# Substitutions in a minibinder against ribosomal protein bL21

The starting design was a helical minibinder of 65 residues, modelled with its first and third helices lying against strands and loops of bacterial large ribosomal subunit protein bL21. All structures and effects on binding described here were computed, not measured.

Target sequence: MYAVVKVAGVQVRVQEGDRVQVPRLPAEPGSQVQLSDVLLVSNQGQASIGSPTVAGASVEARVSSHGLRDKVIVFKMKRRKNYRRKRGHRQPFTELEIQKIVM

Starting design: EEEFFEIMFEAFADALGLDPREQREFARLVEEETGGNEDEEAIYAVMAKVAREFQARRRRRRRRG

Folding the sequences together gives this model.
Amino acid sequence: MYAVVKVAGVQVRVQEGDRVQVPRLPAEPGSQVQLSDVLLVSNQGQASIGSPTVAGASVEARVSSHGLRDKVIVFKMKRRKNYRRKRGHRQPFTELEIQKIVM
Amino acid sequence: EEEFFEIMFEAFADALGLDPREQREFARLVEEETGGNEDEEAIYAVMAKVAREFQARRRRRRRRG
């Protein structure tokens, strides 16, 4: 069973017990958050498709930590001209521990 | 954005159990109906519509054997 949720403008696939990184949230580490923008739920071969969200669905998570990460997309593209000019653009993120997918 | 499309496409493909041929058809149908529109809400609406069409196909095959 998994869900796709929209969090802070991005879509993240989650399963119960997962740790996922999302764009930085204002919540403090250790706090509980409920993600209500559920776009899709897959349960044992049955898909619940949102219009645009799946009614009655939510995801309960706990904020584990915050951090900064480098943008990975730069390493996926081969750029001959500007390879040596490294841009220090850091992406603030929040790590969530996914506790429960509620339907 | 490219991340939106990849995430949602993979999620729909997996949730529906699409094989590679069905995945190509799903992607083609979405591209045709969105017509290059980059609005995430519009793209999602088309993806959801196409996904429901694939669900209907699977129900018919299961019942008819």

On binder helix 1, Phe4, Ile7 and Met8 gathered around target Gln11, while Phe12 rested on target Leu40 and Ile49. Ala11, Asp14 and Ala15 hydrogen-bonded to target Tyr2. From helix 3, Tyr44, Arg52 and Gln55 bonded to the target's backbone. Each round introduced substitutions into the baseline, the best binder so far, and was compared with it.

1. The pair p.Glu3Ser and p.Ile7Phe raised predicted affinity sharply and became the baseline. Ile7 had reached only target Gln11, whereas Phe7 also lay against Val4, Val12 and Arg13. Position 3 made no lasting contact in either form. The broad, flat ring covering more of the strand surface was the likelier cause, although neither substitution was tested alone.

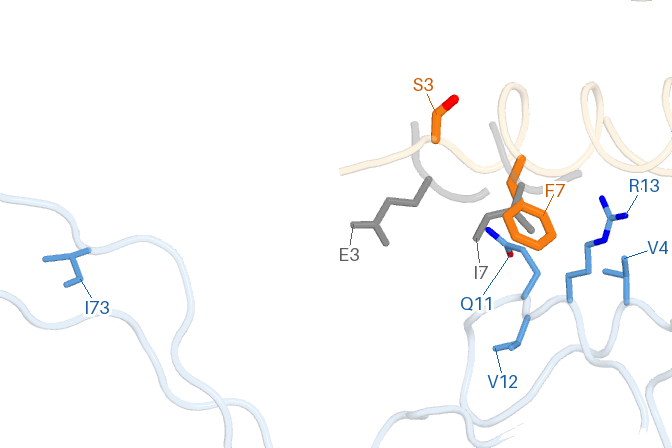
The p.Ile7Phe and p.Glu3Ser substitutions with target Val4, Gln11, Val12 and Arg13, showing old side chains in gray, new ones in orange and target residues in blue. Each close-up shows one of several predicted models, with close polar atoms joined by dashes; the text counts only contacts that most of the models share.

2. With p.Phe4Met, p.Phe7Glu, p.Leu16Met and p.Ala51Gly, predicted affinity fell steeply, and the baseline stood. The variant could not be placed reliably, so its contacts were unknown. Glutamate put a charge where the ring had covered target Val4 and Val12, and glycine tends to loosen helices; either could have contributed.

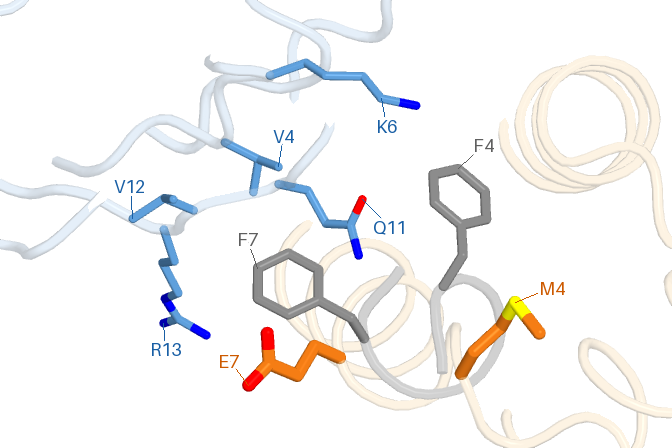
The p.Phe7Glu and p.Phe4Met substitutions overlaid on the earlier pose, with target Val4, Lys6, Gln11, Val12 and Arg13.

3. Combining p.Phe7Leu and p.Phe12Ile was expected to reduce affinity greatly, and neither was kept. Leu7 reached only target Gln11, while Ile12 held target Leu40 but lost Ile49. The baseline's salt bridge from Glu40 to target Lys6 also disappeared, as did Arg52's packing against target Ile49. Hydrophobic character apparently could not replace the reach of the two rings.

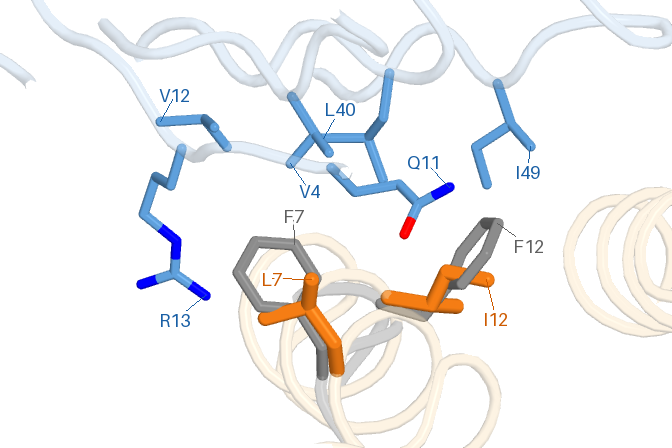
The p.Phe7Leu and p.Phe12Ile substitutions with target Val4, Gln11, Val12, Arg13, Leu40 and Ile49.

4. The set p.Asp14Glu, p.Ala48Trp, p.Ala51Tyr and p.Arg52Asn brought a large fall in predicted affinity and was dropped. No dependable binding arrangement emerged. Both alanines had just grazed target Ile49, so large rings may have crowded it. Asparagine was also perhaps too short to reproduce Arg52's hydrogen bonds to target Ile49, Gly50 and Ser51.

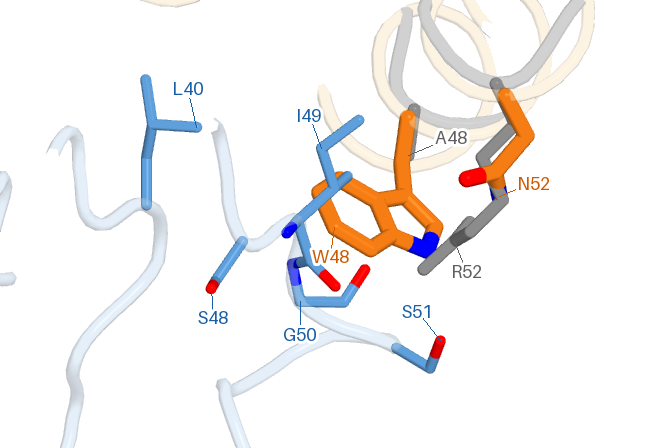
The p.Ala48Trp and p.Arg52Asn substitutions overlaid on the earlier pose, with target Leu40, Ile49, Gly50 and Ser51.

5. After p.Leu16Met and p.Arg52His, predicted affinity fell far below the baseline, which was retained. Met16 and Ala51 gained packing against target Ile49. His52 still bonded to target Ile49 and Ser51, but missed the Gly50 backbone. Phe12 also left target Leu40, and Ala15 lost its bond to target Tyr2, suggesting that the new packing did not repay the losses on both helices.

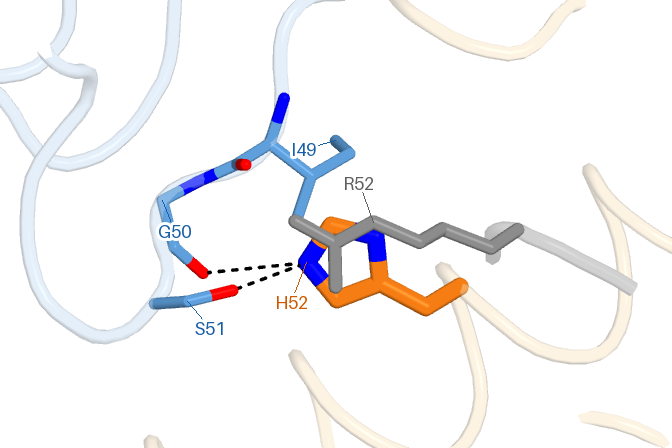
The p.Arg52His substitution with target Ile49, Gly50 and Ser51.

6. Together, p.Phe7Ile, p.Asp14Leu, p.Leu16Phe and p.Ala51Gly were expected to reduce affinity heavily and were discarded. The variant's placement was uncertain. Besides removing the ring at position 7, it lacked the Asp14 carboxylate, which had bonded to target Tyr2 and paired with Arg13. A leucine side chain can do neither.

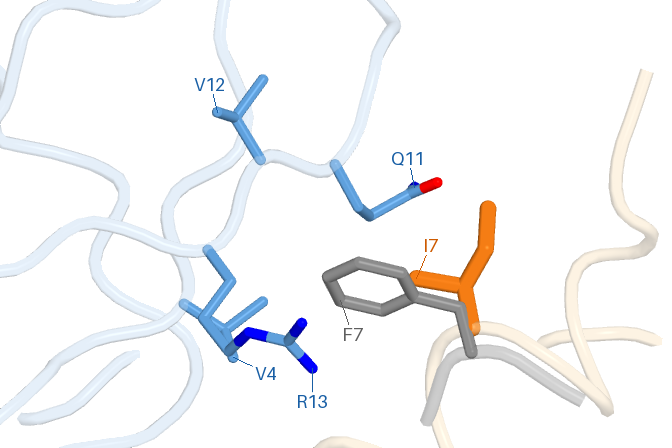
The p.Phe7Ile substitution with target Val4, Gln11, Val12 and Arg13.

7. Introducing p.Ala11Ile and p.Glu40Arg lowered predicted affinity sharply, leaving the baseline unchanged. Ile11 kept its backbone bond and added packing against target Tyr2, Val4, Arg13 and Leu40. However, Met8 lost target Val4 and Leu39, and Asp14 lost its salt bridge to target Arg13, as though the extra bulk had displaced them. The charge reversal at position 40 also removed the bridge to target Lys6.

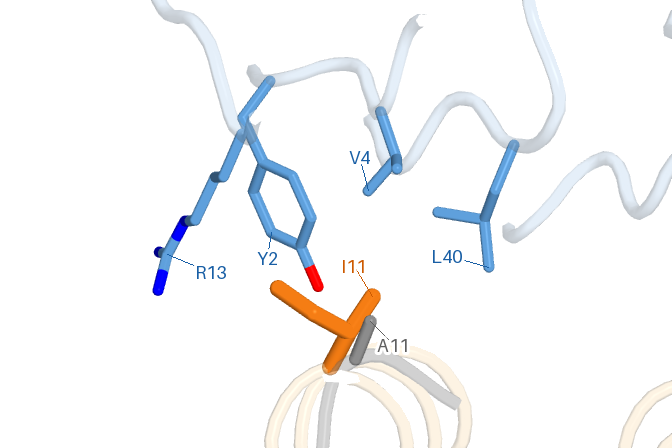
The p.Ala11Ile substitution with target Tyr2, Val4, Arg13 and Leu40.

8. With p.Phe7Trp and p.Phe12Trp, predicted affinity dropped steeply, so both phenylalanines stayed. Modelling gave no trustworthy complex. Tryptophan's larger ring system may have fitted poorly over target Val4 and Val12, against Leu40 and Ile49, or at both sites.

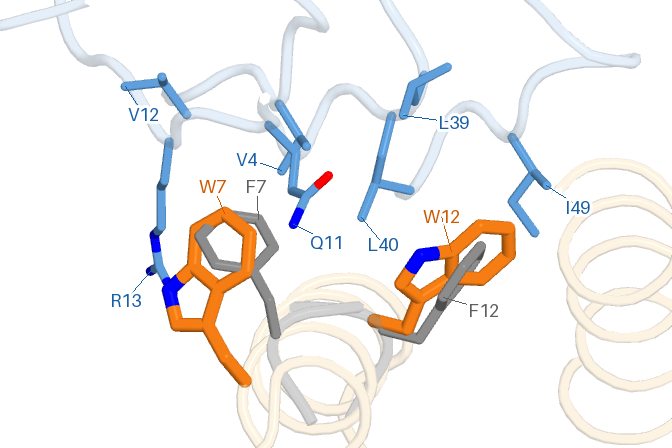
The p.Phe12Trp and p.Phe7Trp substitutions overlaid on the earlier pose, with target Val4, Gln11, Arg13, Leu40 and Ile49.

9. The substitutions p.Glu2Met and p.Ala27Leu were expected to enhance affinity and were carried forward. Neither position 2, in the opening loop, nor position 27, on helix 2, touched the target consistently before or after. The contacts did not explain the gain.

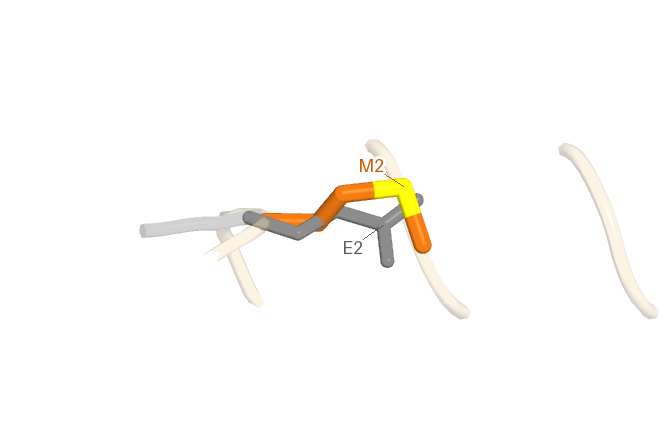
The p.Glu2Met substitution, with no target residue near enough to draw.

10. Making p.Arg59Ala and p.Gly65Gln left predicted affinity essentially unchanged, and the pair was not adopted. Both lay toward the binder's C terminus, where neither the old nor the new residues engaged the target steadily.

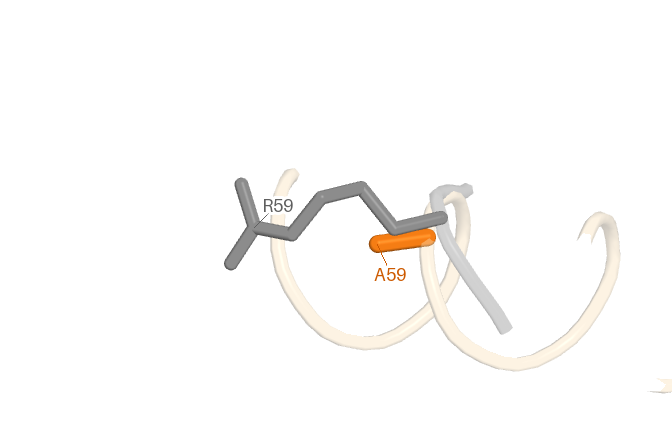
The p.Arg59Ala substitution, with no target residue within drawing range.

11. With p.Gly17Glu, p.Arg58Gln, p.Arg63Ala and p.Gly65Gln, predicted affinity rose, and all four entered the baseline. Glu17, in the loop after helix 1, now brushed target Gly45, while the others remained without stable contacts. The binder's net charge became more negative, which may have suited a target rich in lysine and arginine, but the contacts offered little explanation.

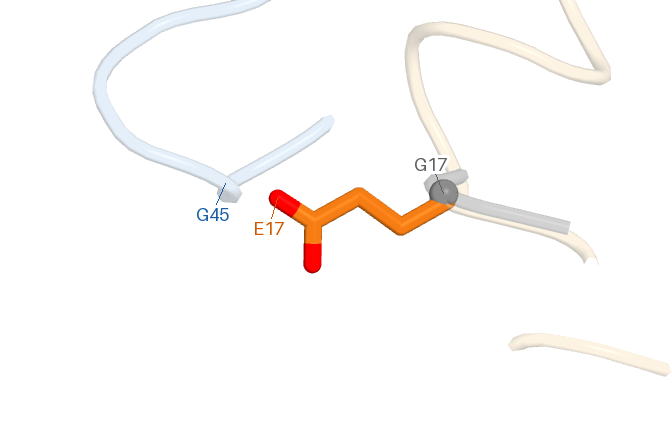
The p.Gly17Glu substitution with target Gly45.

12. The combination of p.Phe4Ser, p.Ala11Trp, p.Ala15Glu and p.Ala51Tyr was expected to reduce affinity severely and was set aside. Its position on the target was unresolved. Ala11 and Ala15 had sat close enough for their backbones to bond to target Tyr2. Tryptophan may have blocked that approach, and Glu15 would have brought a charge against target Leu40.

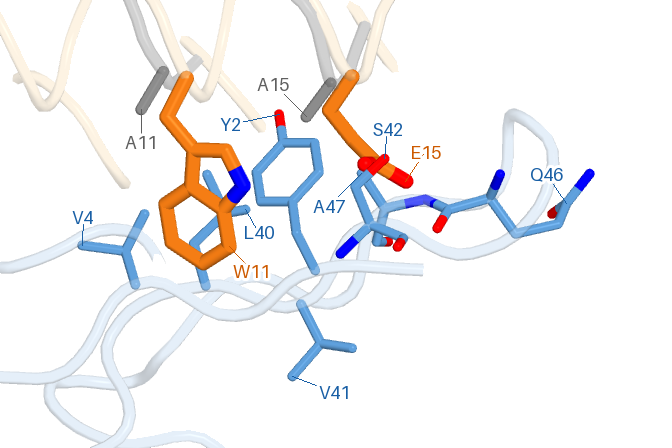
The p.Ala11Trp and p.Ala15Glu substitutions overlaid on the earlier pose, with target Tyr2, Val4, Leu40 and Ser42.

13. Following p.Phe4Gln, p.Phe7Ala, p.Arg52Tyr and p.Gln55His, predicted affinity fell a long way, and the baseline held. No reliable fit was found. The variant lacked both rings around target Gln11 and replaced the residues that had bonded to the target backbone at Ala47, Ile49 and Gly50, so no single cause could be identified.

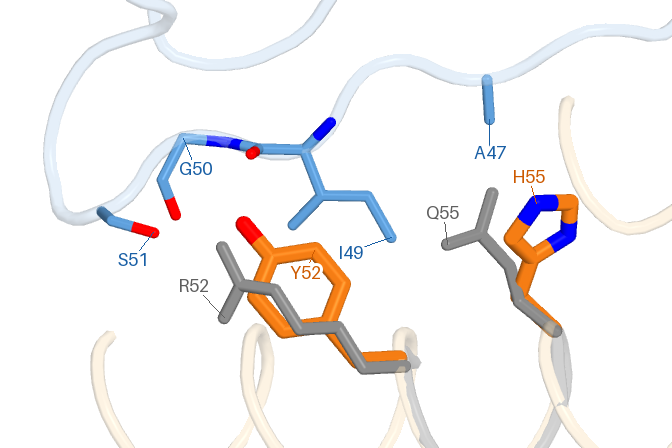
The p.Arg52Tyr and p.Gln55His substitutions overlaid on the earlier pose, with target Ala47, Ile49, Gly50 and Ser51.

14. Pairing p.Ala48Trp with p.Ala51Leu cut predicted affinity greatly, and both alanines were retained. The new contacts could not be established. Ala48 had only skimmed target Ile49 and Gly50, and Ala51 only Ile49. Those light contacts probably reflected a narrow gap beside helix 3, with too little room for this bulkier pair.

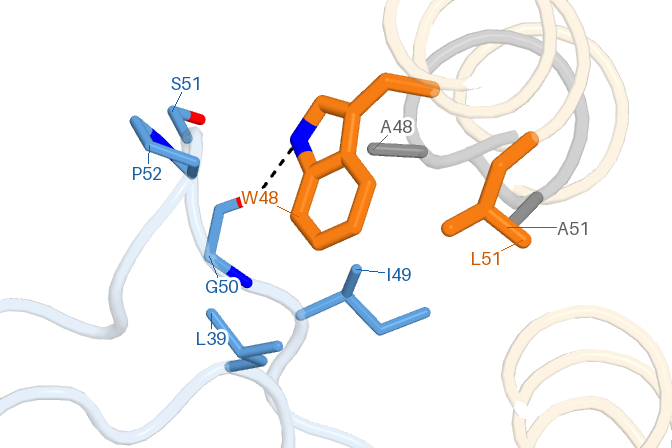
The p.Ala48Trp and p.Ala51Leu substitutions with target Leu39, Ile49, Gly50, Ser51 and Pro52.

15. The substitutions p.Phe12Glu and p.Arg52Leu were expected to reduce affinity sharply and went no further. The modelled complex was unreliable, but both chemical exchanges were plausible causes. Glutamate offered a charge to hydrophobic target Leu40 and Ile49, while leucine's side chain could supply none of arginine's hydrogen bonds.

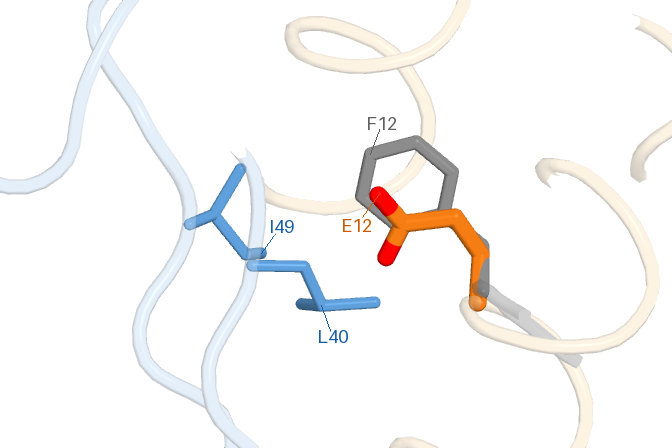
The p.Phe12Glu substitution overlaid on the earlier pose, with target Leu40 and Ile49.

16. With p.Phe12Tyr and p.Arg52His, predicted affinity fell heavily, and the baseline remained. Tyr12 kept target Ile49 but lost Leu40. His52 this time preserved the contacts arginine had made, yet Glu40 lost target Lys6, and Tyr44 lost its bonds to the target backbone at Leu39 and Gly50. These modest exchanges may have shifted how helix 3 sat.

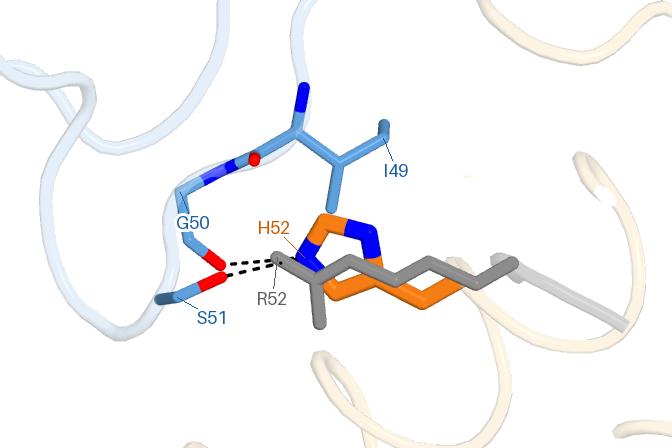
The p.Arg52His substitution beside target Ile49, Gly50 and Ser51.

17. Combining p.Phe7Tyr and p.Phe12Ile produced a large drop in predicted affinity, and neither was adopted. Tyr7 bonded to the backbone of target Arg13 but no longer covered Val4, and Ile12 scarcely reached target Leu40. Met8 gained packing against target Gln11, and Ala51 against target Ile49, but Tyr44 lost its hold on target Gly50 and its bond to Pro52. Changes on helix 1 thus appeared to disturb helix 3 as well.

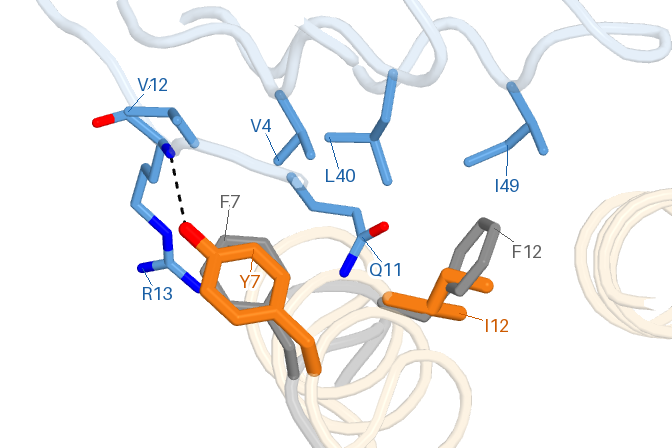
The p.Phe7Tyr and p.Phe12Ile substitutions with target Val4, Gln11, Val12, Arg13, Leu40 and Ile49.

The best design overall was the baseline from round 11, carrying the substitutions of rounds 1, 9 and 11. Its interface was modelled with confidence, and its predicted affinity was far above that of the starting design.

Final design: EMSFFEFMFEAFADALELDPREQREFLRLVEEETGGNEDEEAIYAVMAKVAREFQARQRRRRARQ

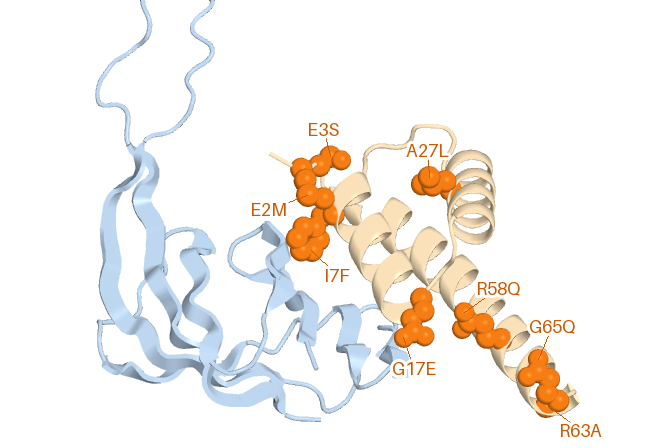
The whole final complex, with the target in pale blue, the binder in pale orange and side chains that differ from the start as orange spheres.

On binder helix 1, the predictions favored phenylalanine at position 7, spanning target Val4, Gln11, Val12 and Arg13, and at position 12, covering target Leu40 and Ile49. Phe4 and Met8 added packing nearby, and the small Ala11 and Ala15 appeared to let the backbone approach target Tyr2. Acidic Asp14 and Glu40 complemented target Arg13 and Lys6, respectively. On helix 3, Tyr44, Arg52 and Gln55 supplied long side chains able to hydrogen-bond to the target's backbone, with alanines at 48 and 51 between them.

The predictions disfavored variants that exchanged either central phenylalanine, even for another aromatic residue, enlarged the interface alanines, removed the acidic partners or replaced Arg52. Extra packing did not compensate when established contacts were lost elsewhere. Because every round combined substitutions, these preferences for individual positions remained inferences.